Side-chain swaps in a minibinder against a nucleoside triphosphate pyrophosphatase

The binder covers one helix of the target, the loops on either side of it and a neighbouring pair of strands, a surface that mixes nonpolar and charged side chains. The target is a nucleoside triphosphate pyrophosphatase from Actinomycetes, and the binder is a helical miniprotein of 74 residues. Every structure here, and every gain, loss or tie, is computed rather than measured.

Target sequence: MSRSLPLRLVLASASPARRKTLQAAGIEPDVLVSGVDESLVVTDRADELCLELARLKAQAVLARLRPAKDQRTLVIGCDSVLEFDGQVFGKPADPADAVGRWERMRGRSGVLHSGHCLVDVVAGRRAEAVASTTVHFAAASDDEIAAYVDTGEPLAVAGAFTIDGLGGPFVERIEGDPGTVVGLSLPLLRRLLTELDLRIIDLWTKVTPGGQGSGSSAAPKPVPEPGQRESAAESTEEQR

Starting binder: MTKFEKFKKLIEKIYDKNPNDVIAYIGVFALKQNIKEYFFLDYLMDEYEKVKGSKEEFLKYLDKVVELIKEKLQ

This is the structural model for those sequences.
Amino acid sequence: MSRSLPLRLVLASASPARRKTLQAAGIEPDVLVSGVDESLVVTDRADELCLELARLKAQAVLARLRPAKDQRTLVIGCDSVLEFDGQVFGKPADPADAVGRWERMRGRSGVLHSGHCLVDVVAGRRAEAVASTTVHFAAASDDEIAAYVDTGEPLAVAGAFTIDGLGGPFVERIEGDPGTVVGLSLPLLRRLLTELDLRIIDLWTKVTPGGQGSGSSAAPKPVPEPGQRESAAESTEEQR
Amino acid sequence: MTKFEKFKKLIEKIYDKNPNDVIAYIGVFALKQNIKEYFFLDYLMDEYEKVKGSKEEFLKYLDKVVELIKEKLQ
């Protein structure tokens, strides 16, 4: 082992699903959310939007972070959008909107884009990209759509579905990695780390899945999450 | 309007709305120009902390930020 400093990953995202994705992969992130106002980000393209928002989230955390010199710190910002019929979908406004979206999506496909911006603070380097996964929706019946919307789950997420929750039966297949649909692509994270001359295995803190909290001494305390008026994108992120 | 003029107007708007958001948006602009050096952005962050309490000093700082970014692009 040629390690000299403990490696710390800061997740610049309030999404419990992104945190759980990292934890299942053996990575215990510190979660830091800045509450930066995302409303001034404007772009016509879904993939550019999610990348710009990933950059903004990472930069906002970096602006508030005081990394310790005795710990190597990585910051990752992430943002996700569903593109369907050439449009970007945020959270449904109400149950009728969620039903209407499912009536259009059932039996068809859309693209989940997840932007990633990874910063190695000590090395002064960055890597970023968008992961995109095609999602093929089941031909759900009217009764299945009504029942799913009645759970409230699709109201809480962009795209009106979860692959890792009650929406799982309604995803027939995907073309791409499932983490992208959840909000963080583990294979893309591996590639971004490689660009920064790091390995995904350097982030492994524990190999016992599902049973590990954060190591008691592995990371500095995160900056407290500020109170904030949530943007639609950030609220969507929290509920995927 | 040039991309730098658009940038300055955006940053001034952000400063007026919430000055704590300024440096994050400057960082995004620099990254969009392919300036990936964190130490450059760390310098800009440190200089911003010295001036963010004064609109007059902030405007001078913003002009300097544009100048430094332009130099990096040459």
């Amino acid at each position: 082992m040629s390690r000299s400093l403990p490696l710390r990953l800061v997740l610049a995202s309030a999404s419990p699903a992104r945190r759980k994705t990292l934890q299942a992969a053996g990575i215990e992130p510190d979660v830091l959310v800045s509450g930066v106002d995302e409303s001034l980000v404007v772009t016509d393209r879904a993939d550019e939007l999610c990348l710009e928002l990933a950059r903004l989230k990472a930069q906002a955390v970096l602006a508030r972070l005081r990394p310790a010199k005795d710990q190597r710190t990585l910051v990752i910002g992430c943002d996700s959008v569903l593109e369907f019929d050439g449009q970007v979908f945020g959270k449904p406004a109400d149950p009728a909107d969620a039903v209407g979206r499912w009536e259009r999506m059932r039996g068809r496909s859309g693209v989940l884009h997840s932007g990633h911006c990874l910063v190695d603070v000590v090395a002064g380097r960055r890597a970023e990209a968008v992961a995109s996964t095609t999602v093929h929706f089941a031909a759900a019946s009217d009764d299945e759509i009504a029942a799913y919307v009645d759970t409230g789950e699709p109201l809480a997420v962009a795209g009106a579905f979860t692959i890792d929750g009650l929406g799982g039966p309604f995803v027939e297949r995907i073309e791409g990695d499932p983490g992208t649909v959840v909000g963080l692509s583990l294979p893309l994270l591996r590639r971004l780390l490689t660009e920064l001359d790091l390995r995904i295995i350097d982030l492994w803190t524990k190999v016992t899945p599902g049973g590990q909290g954060s190591g008691s001494s592995a990371a500095p305390k995160p900056v407290p999450e500020p109170g904030q008026r949530e943007s639609a994108a950030e609220s969507t992120e929290e509920q995927r | 309007m040039t991309k730098f003029e658009k940038f300055k107007k955006l940053i001034e708007k952000i400063y007026d709305k919430n000055p704590n958001d300024v440096i994050a948006y400057i960082g995004v602009f620099a990254l969009k120009q392919n300036i990936k050096e964190y130490f450059f952005l760390d310098y800009l962050m440190d200089e911003y902390e010295k001036v963010k309490g004064s609109k007059e000093e902030f405007l001078k700082y913003l002009d300097k930020v544009v100048e430094l970014i332009k130099e990096k692009l040459q």

Each round applies swaps to the incumbent, the best binder so far, beginning with the starting design.

Round 1 combines Tyr38Asp and Met45Tyr in the binder's third helix. Tyr38 lies against target Val121 and Gly124, sharing a backbone hydrogen bond with the latter, and Met45 touches target Ala63. The variant is predicted to be a far worse binder than the incumbent. It cannot be placed reliably on the target, and the effects of the two swaps cannot be separated.

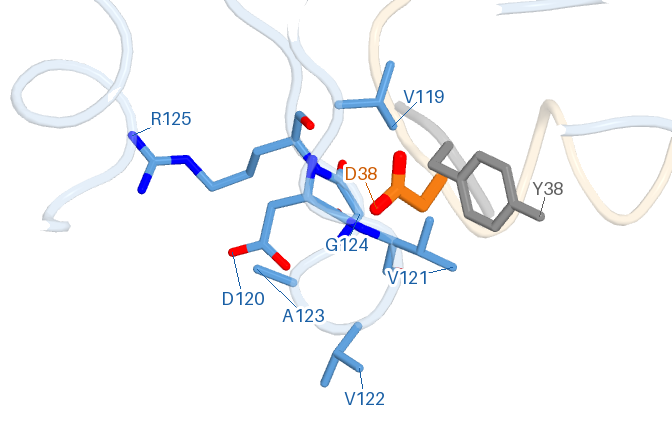
Tyr38Asp is overlaid on the incumbent's pose near target Val119, Val121 and Gly124, with the old side chain gray, the new one orange and target residues blue. Here and below, any dashes link polar atoms that lie close in one sampled model; the text goes by what most predictions agree on, which may be fewer bonds.

Round 2 tries Tyr38Leu at the same contact with target Val121 and Gly124. With this swap, predicted binding holds about steady, and the incumbent stays. Leucine keeps both neighbours and adds target Val119, though the hydrogen bond goes. Another sizeable hydrophobic side chain can apparently stand in for the ring.

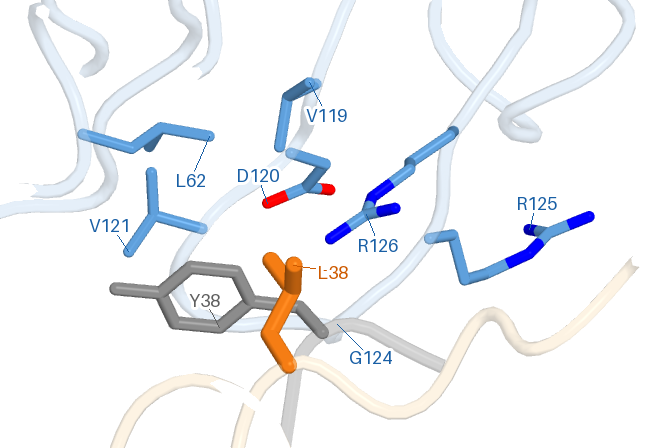
Tyr38Leu is shown with target Val119, Val121 and Gly124.

Round 3 makes Asp21Tyr in the second helix, where the aspartate touches target Val36 and hydrogen-bonds to the backbone of target Asp37. The computed effect on binding is a reduction. No dependable pose emerges, perhaps because a bulky ring cannot reproduce that short polar link.

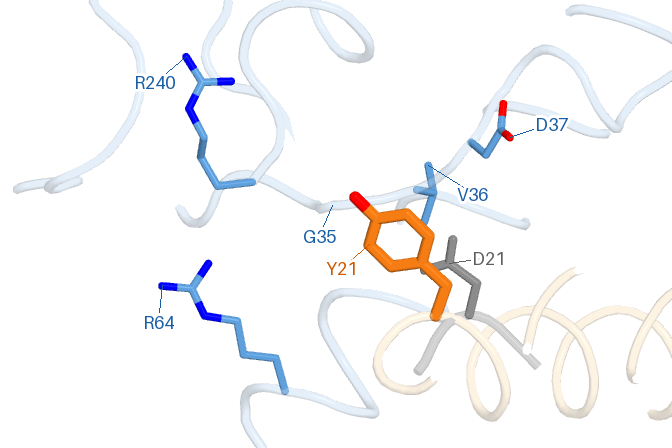
Asp21Tyr is shown with target Gly35, Val36 and Asp37.

Round 4 pairs Ile14Met, at a first-helix contact with target Leu40, and Asp21Gly, at the link to target Val36 and Asp37. The variant is modelled as a much poorer binder than the incumbent. Its placement is uncertain. Glycine has no side chain to offer a hydrogen bond, but the methionine may also contribute.

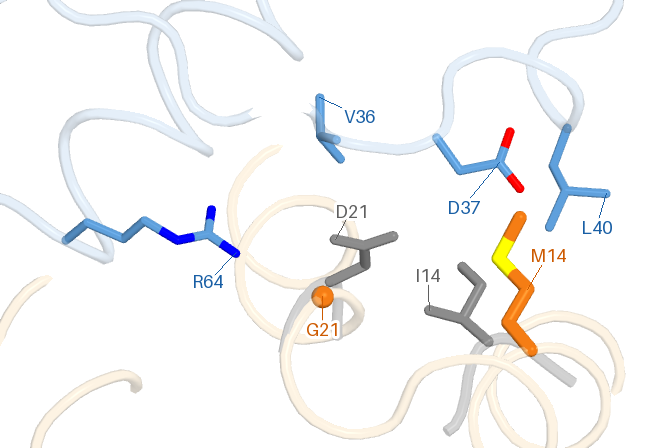
Ile14Met and Asp21Gly are overlaid on the incumbent's pose near target Val36, Asp37 and Leu40.

Round 5 makes Ala24Leu, where the binder's second helix meets Gln59 and Ala60 of the target helix. With this swap, predicted binding weakens sharply, and no clear binding mode remains. The helices probably approach too closely here to admit leucine.

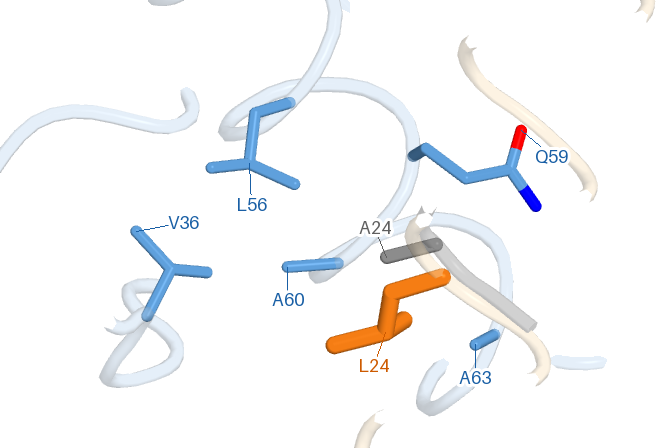
Ala24Leu is shown with target Leu56, Gln59 and Ala60.

Round 6 brings Ile23Arg and Val28Lys to the second helix. Ile23 touches target Ala63, and Val28 rests on target Glu52, Arg55 and Leu56. The expected effect on binding is a large reduction. The complex is poorly defined, and either long, charged side chain could be disrupting the packing between helices.

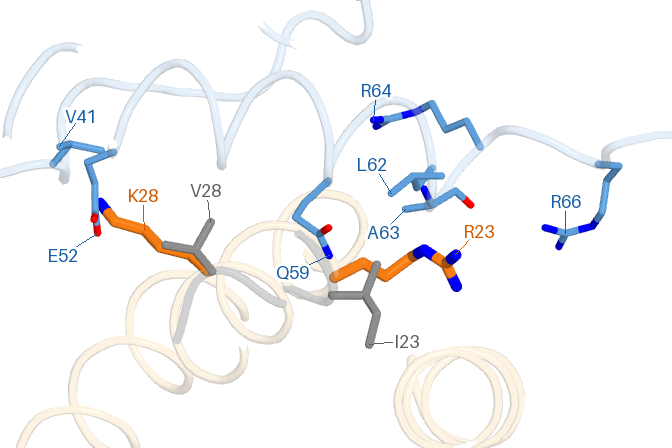
Ile23Arg and Val28Lys are overlaid on the incumbent's pose near target Glu52, Gln59 and Ala63.

Round 7 makes Lys36Leu in the loop after the second helix, where the lysine lies against target Arg126. The variant is predicted to be a better binder than the incumbent and replaces it. Leucine spreads across target Gly124, Arg125 and Arg126. Binder Asn34 gains a hydrogen bond to target Arg126 and binder Tyr38 reaches target Pro67, while binder Tyr25 loses target Leu40. Trading a positive charge for nonpolar surface likely helps beside two arginines.

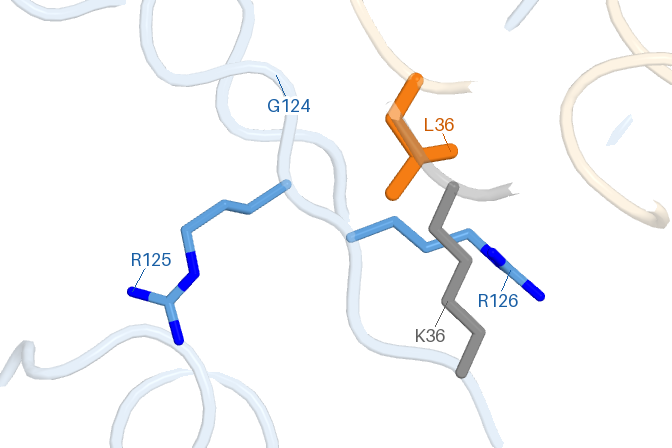
Lys36Leu is shown with target Gly124, Arg125 and Arg126.

Round 8 combines Asp21Tyr and Tyr25Lys. Both original residues hydrogen-bond to the backbone of target Asp37, with Asp21 also touching target Val36, and Tyr25 target Val41 and Leu56. With these swaps, computed binding weakens greatly, leaving no trustworthy pose. Asp21Tyr is already unfavourable alone, and the pair probably removes both bonds to that backbone.

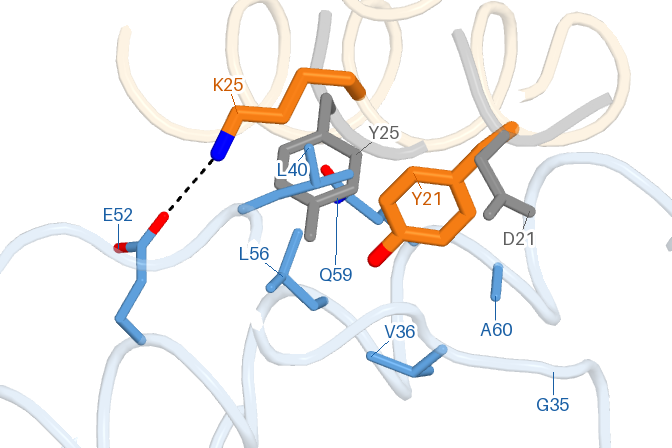
Asp21Tyr and Tyr25Lys are shown with target Val36, Leu40 and Leu56.

Round 9 joins Tyr38Ala with Ser54Asp. Tyr38 now rests on target Pro67 and Val121, while Ser54, in a binder loop, has no lasting target contact. The predicted effect on binding is a steep reduction. The pose is unresolved, but the lost ring is the likelier cause, since it sits at the interface.

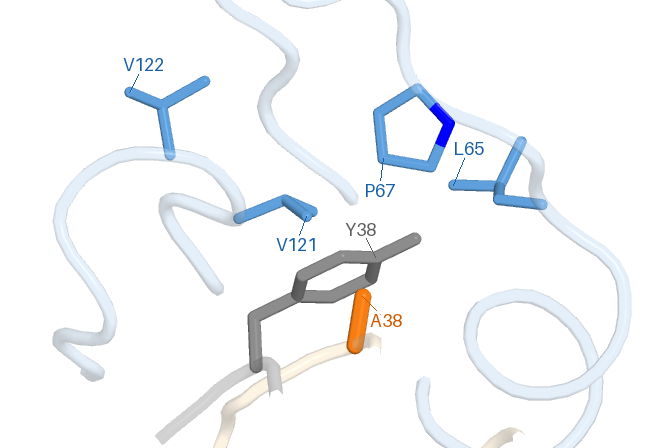
Tyr38Ala is shown with target Pro67, Val121 and Val122.

Round 10 makes Met45Asp at the third helix's contact with target Ala63. The variant is expected to bind far worse than the incumbent. It finds no settled position, plausibly because a short carboxylate is a poor partner for alanine's methyl group.

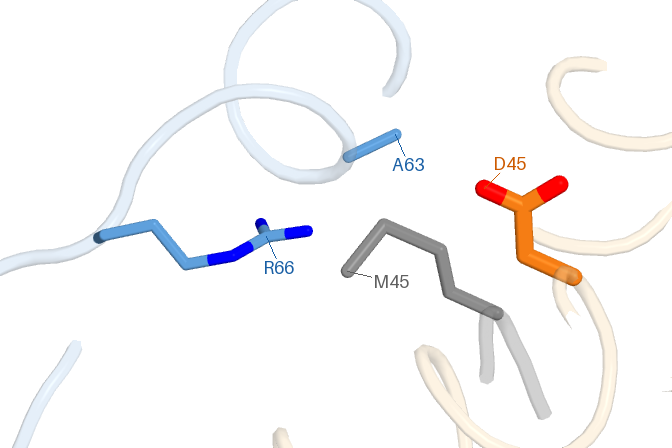
Met45Asp is shown with target Ala63 and Arg66.

Round 11 tests Tyr38Ala alone, at the contact with target Pro67 and Val121. With this swap, modelled binding falls steeply, again without a reliable pose, so the loss does not require Ser54Asp. Given that leucine is tolerated in round 2, the position seems to need hydrophobic bulk.

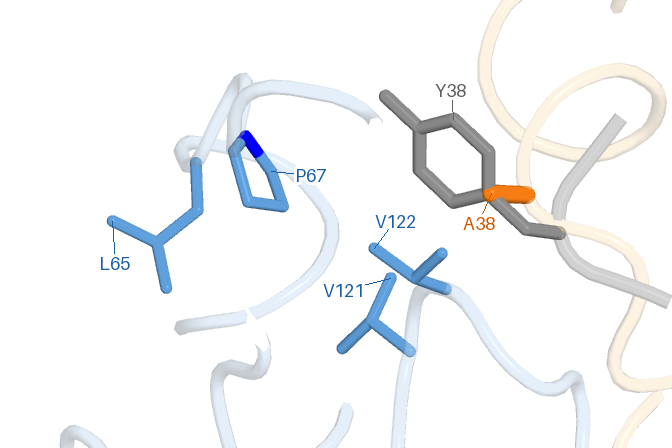
Tyr38Ala is shown among target Leu65, Pro67, Val121 and Val122.

Round 12 combines Tyr25Lys and Lys32Thr in the second helix. Tyr25 bonds to the backbone of target Asp37 and touches target Val41 and Leu56. Lys32 forms a salt bridge with target Glu52, close to the like charge of target Arg55. The computed effect on binding is a large reduction. The docking is uncertain, as in round 8, which casts suspicion on the shared Tyr25Lys, although neither round isolates it.

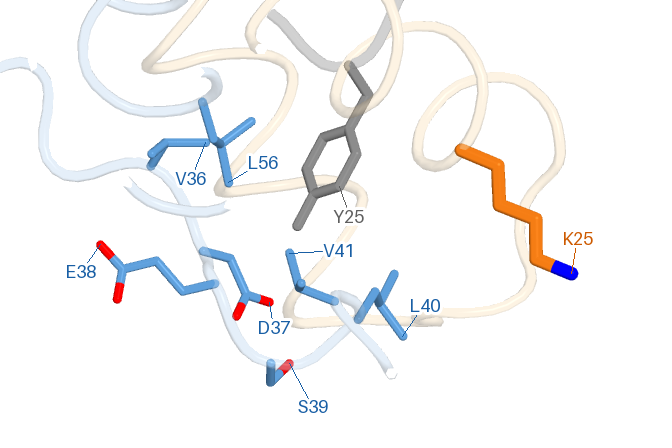
Tyr25Lys is overlaid on the incumbent's pose near target Asp37, Val41 and Leu56.

Round 13 makes Lys9Asn and Lys13Arg in the first helix. Lys9 has no consistent partner on the target, and Lys13 only grazes target Leu40. The variant is predicted to be about as good a binder as the incumbent, and neither swap is kept. The new side chains are just as peripheral, which probably explains the tie.

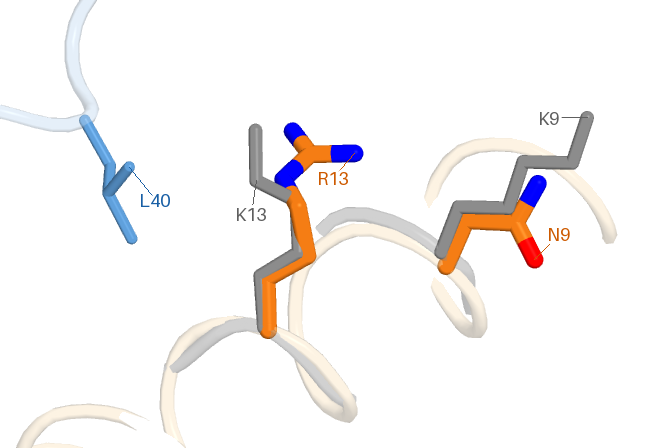
Lys9Asn and Lys13Arg are shown with target Leu40.

Round 14 pairs Ile14Ala with Leu36Val. Ile14 leans on target Leu40, and Leu36 on target Gly124, Arg125 and Arg126. With these swaps, predicted binding improves greatly, and both pass into the incumbent. Ala14 only brushes target Leu40, which binder Lys13 and Tyr25 now contact. Val36 keeps target Gly124 and Arg126, and binder Leu31 loses target Gln59. Smaller side chains may let the binder settle more comfortably, but the contacts do not clearly explain so large a gain or assign it to either swap.

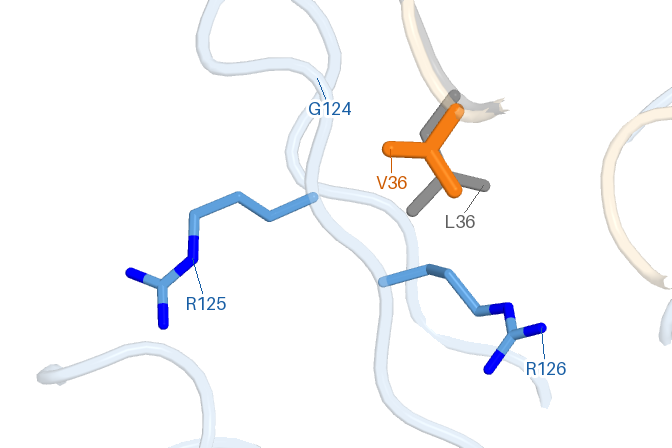
Leu36Val is shown with target Gly124, Arg125 and Arg126.

Round 15 brings Phe39Asp and Leu41Lys to the third helix. Phe39 lies against target Lys69, and Leu41 skims target Gln59 and Leu62. The modelled effect on binding is an improvement, and the variant becomes the incumbent. Asp39 forms a salt bridge with target Lys69, and Lys41 hydrogen-bonds to the backbone of target Leu62 and Leu65. Among other shifts, binder Tyr38 gains a hydrogen bond to the backbone of target Pro67, and binder Asn34 loses its bond to target Arg126. Either swap could help, one by pairing charges and the other by satisfying carbonyls at the end of the target helix.

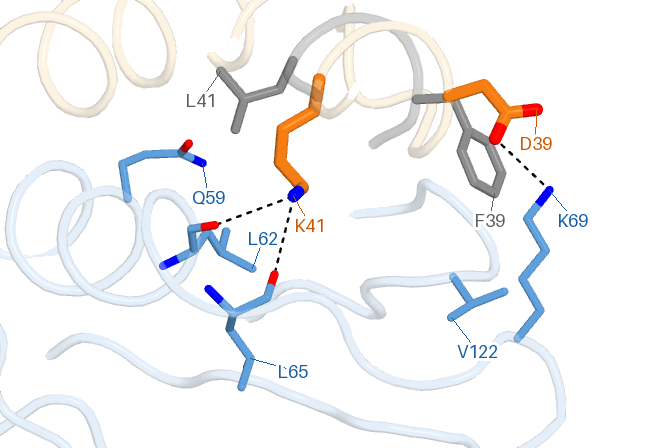
Phe39Asp and Leu41Lys are shown with target Leu62, Leu65 and Lys69.

Round 16 combines Tyr25Phe and Val36Arg. Tyr25 touches target Leu40 and Leu56 and bonds to the backbone of target Asp37, while Val36 covers target Gly124 through Arg126. The variant is predicted to be a far worse binder than the incumbent. Phe25 keeps both leucine contacts but lacks the hydroxyl for the hydrogen bond. Arg36 bonds to the backbone of target Ala123 and leaves both target arginines, and the bridge from binder Asp39 to target Lys69 disappears. The missing hydroxyl, charge repulsion or both may be responsible.

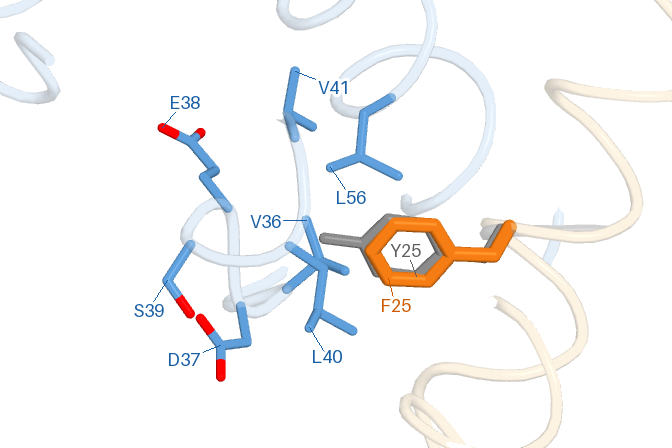
Tyr25Phe is shown with target Asp37, Leu40 and Leu56.

The best design of the series comes from round 15. It differs from the start by Ile14Ala, Lys36Val, Phe39Asp and Leu41Lys, and is predicted to bind far better.

Final binder: MTKFEKFKKLIEKAYDKNPNDVIAYIGVFALKQNIVEYDFKDYLMDEYEKVKGSKEEFLKYLDKVVELIKEKLQ

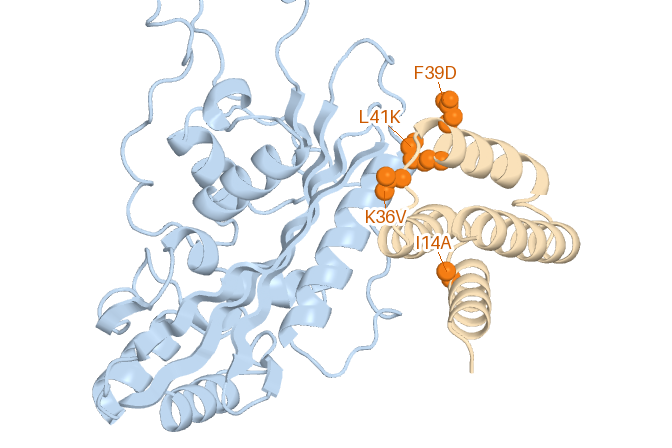
The final complex shows the target in pale blue and the binder in pale orange, with side chains that differ from the start as orange spheres.

The predictions favor a binder whose second helix fits closely against the target helix, with a small Ala24 flanked by nonpolar Ile23 and Val28. Binder Asp21 and Tyr25 hold the backbone of target Asp37, and binder Lys32 pairs with target Glu52. Beside the target's strands, the favored choices are an uncharged aliphatic residue at binder position 36 and a large hydrophobic one at 38, while binder Met45 covers target Ala63. Binder Ala14 with Val36, and Asp39 with Lys41, are supported only as pairs.

On the binder, the predictions argue against tyrosine at 21, bulk at 24, alanine at 38 and aspartate at 45. They also disfavor positive charge at 36 and, on the weaker evidence of combined swaps, replacing Tyr25 or putting long, charged side chains at 23 and 28.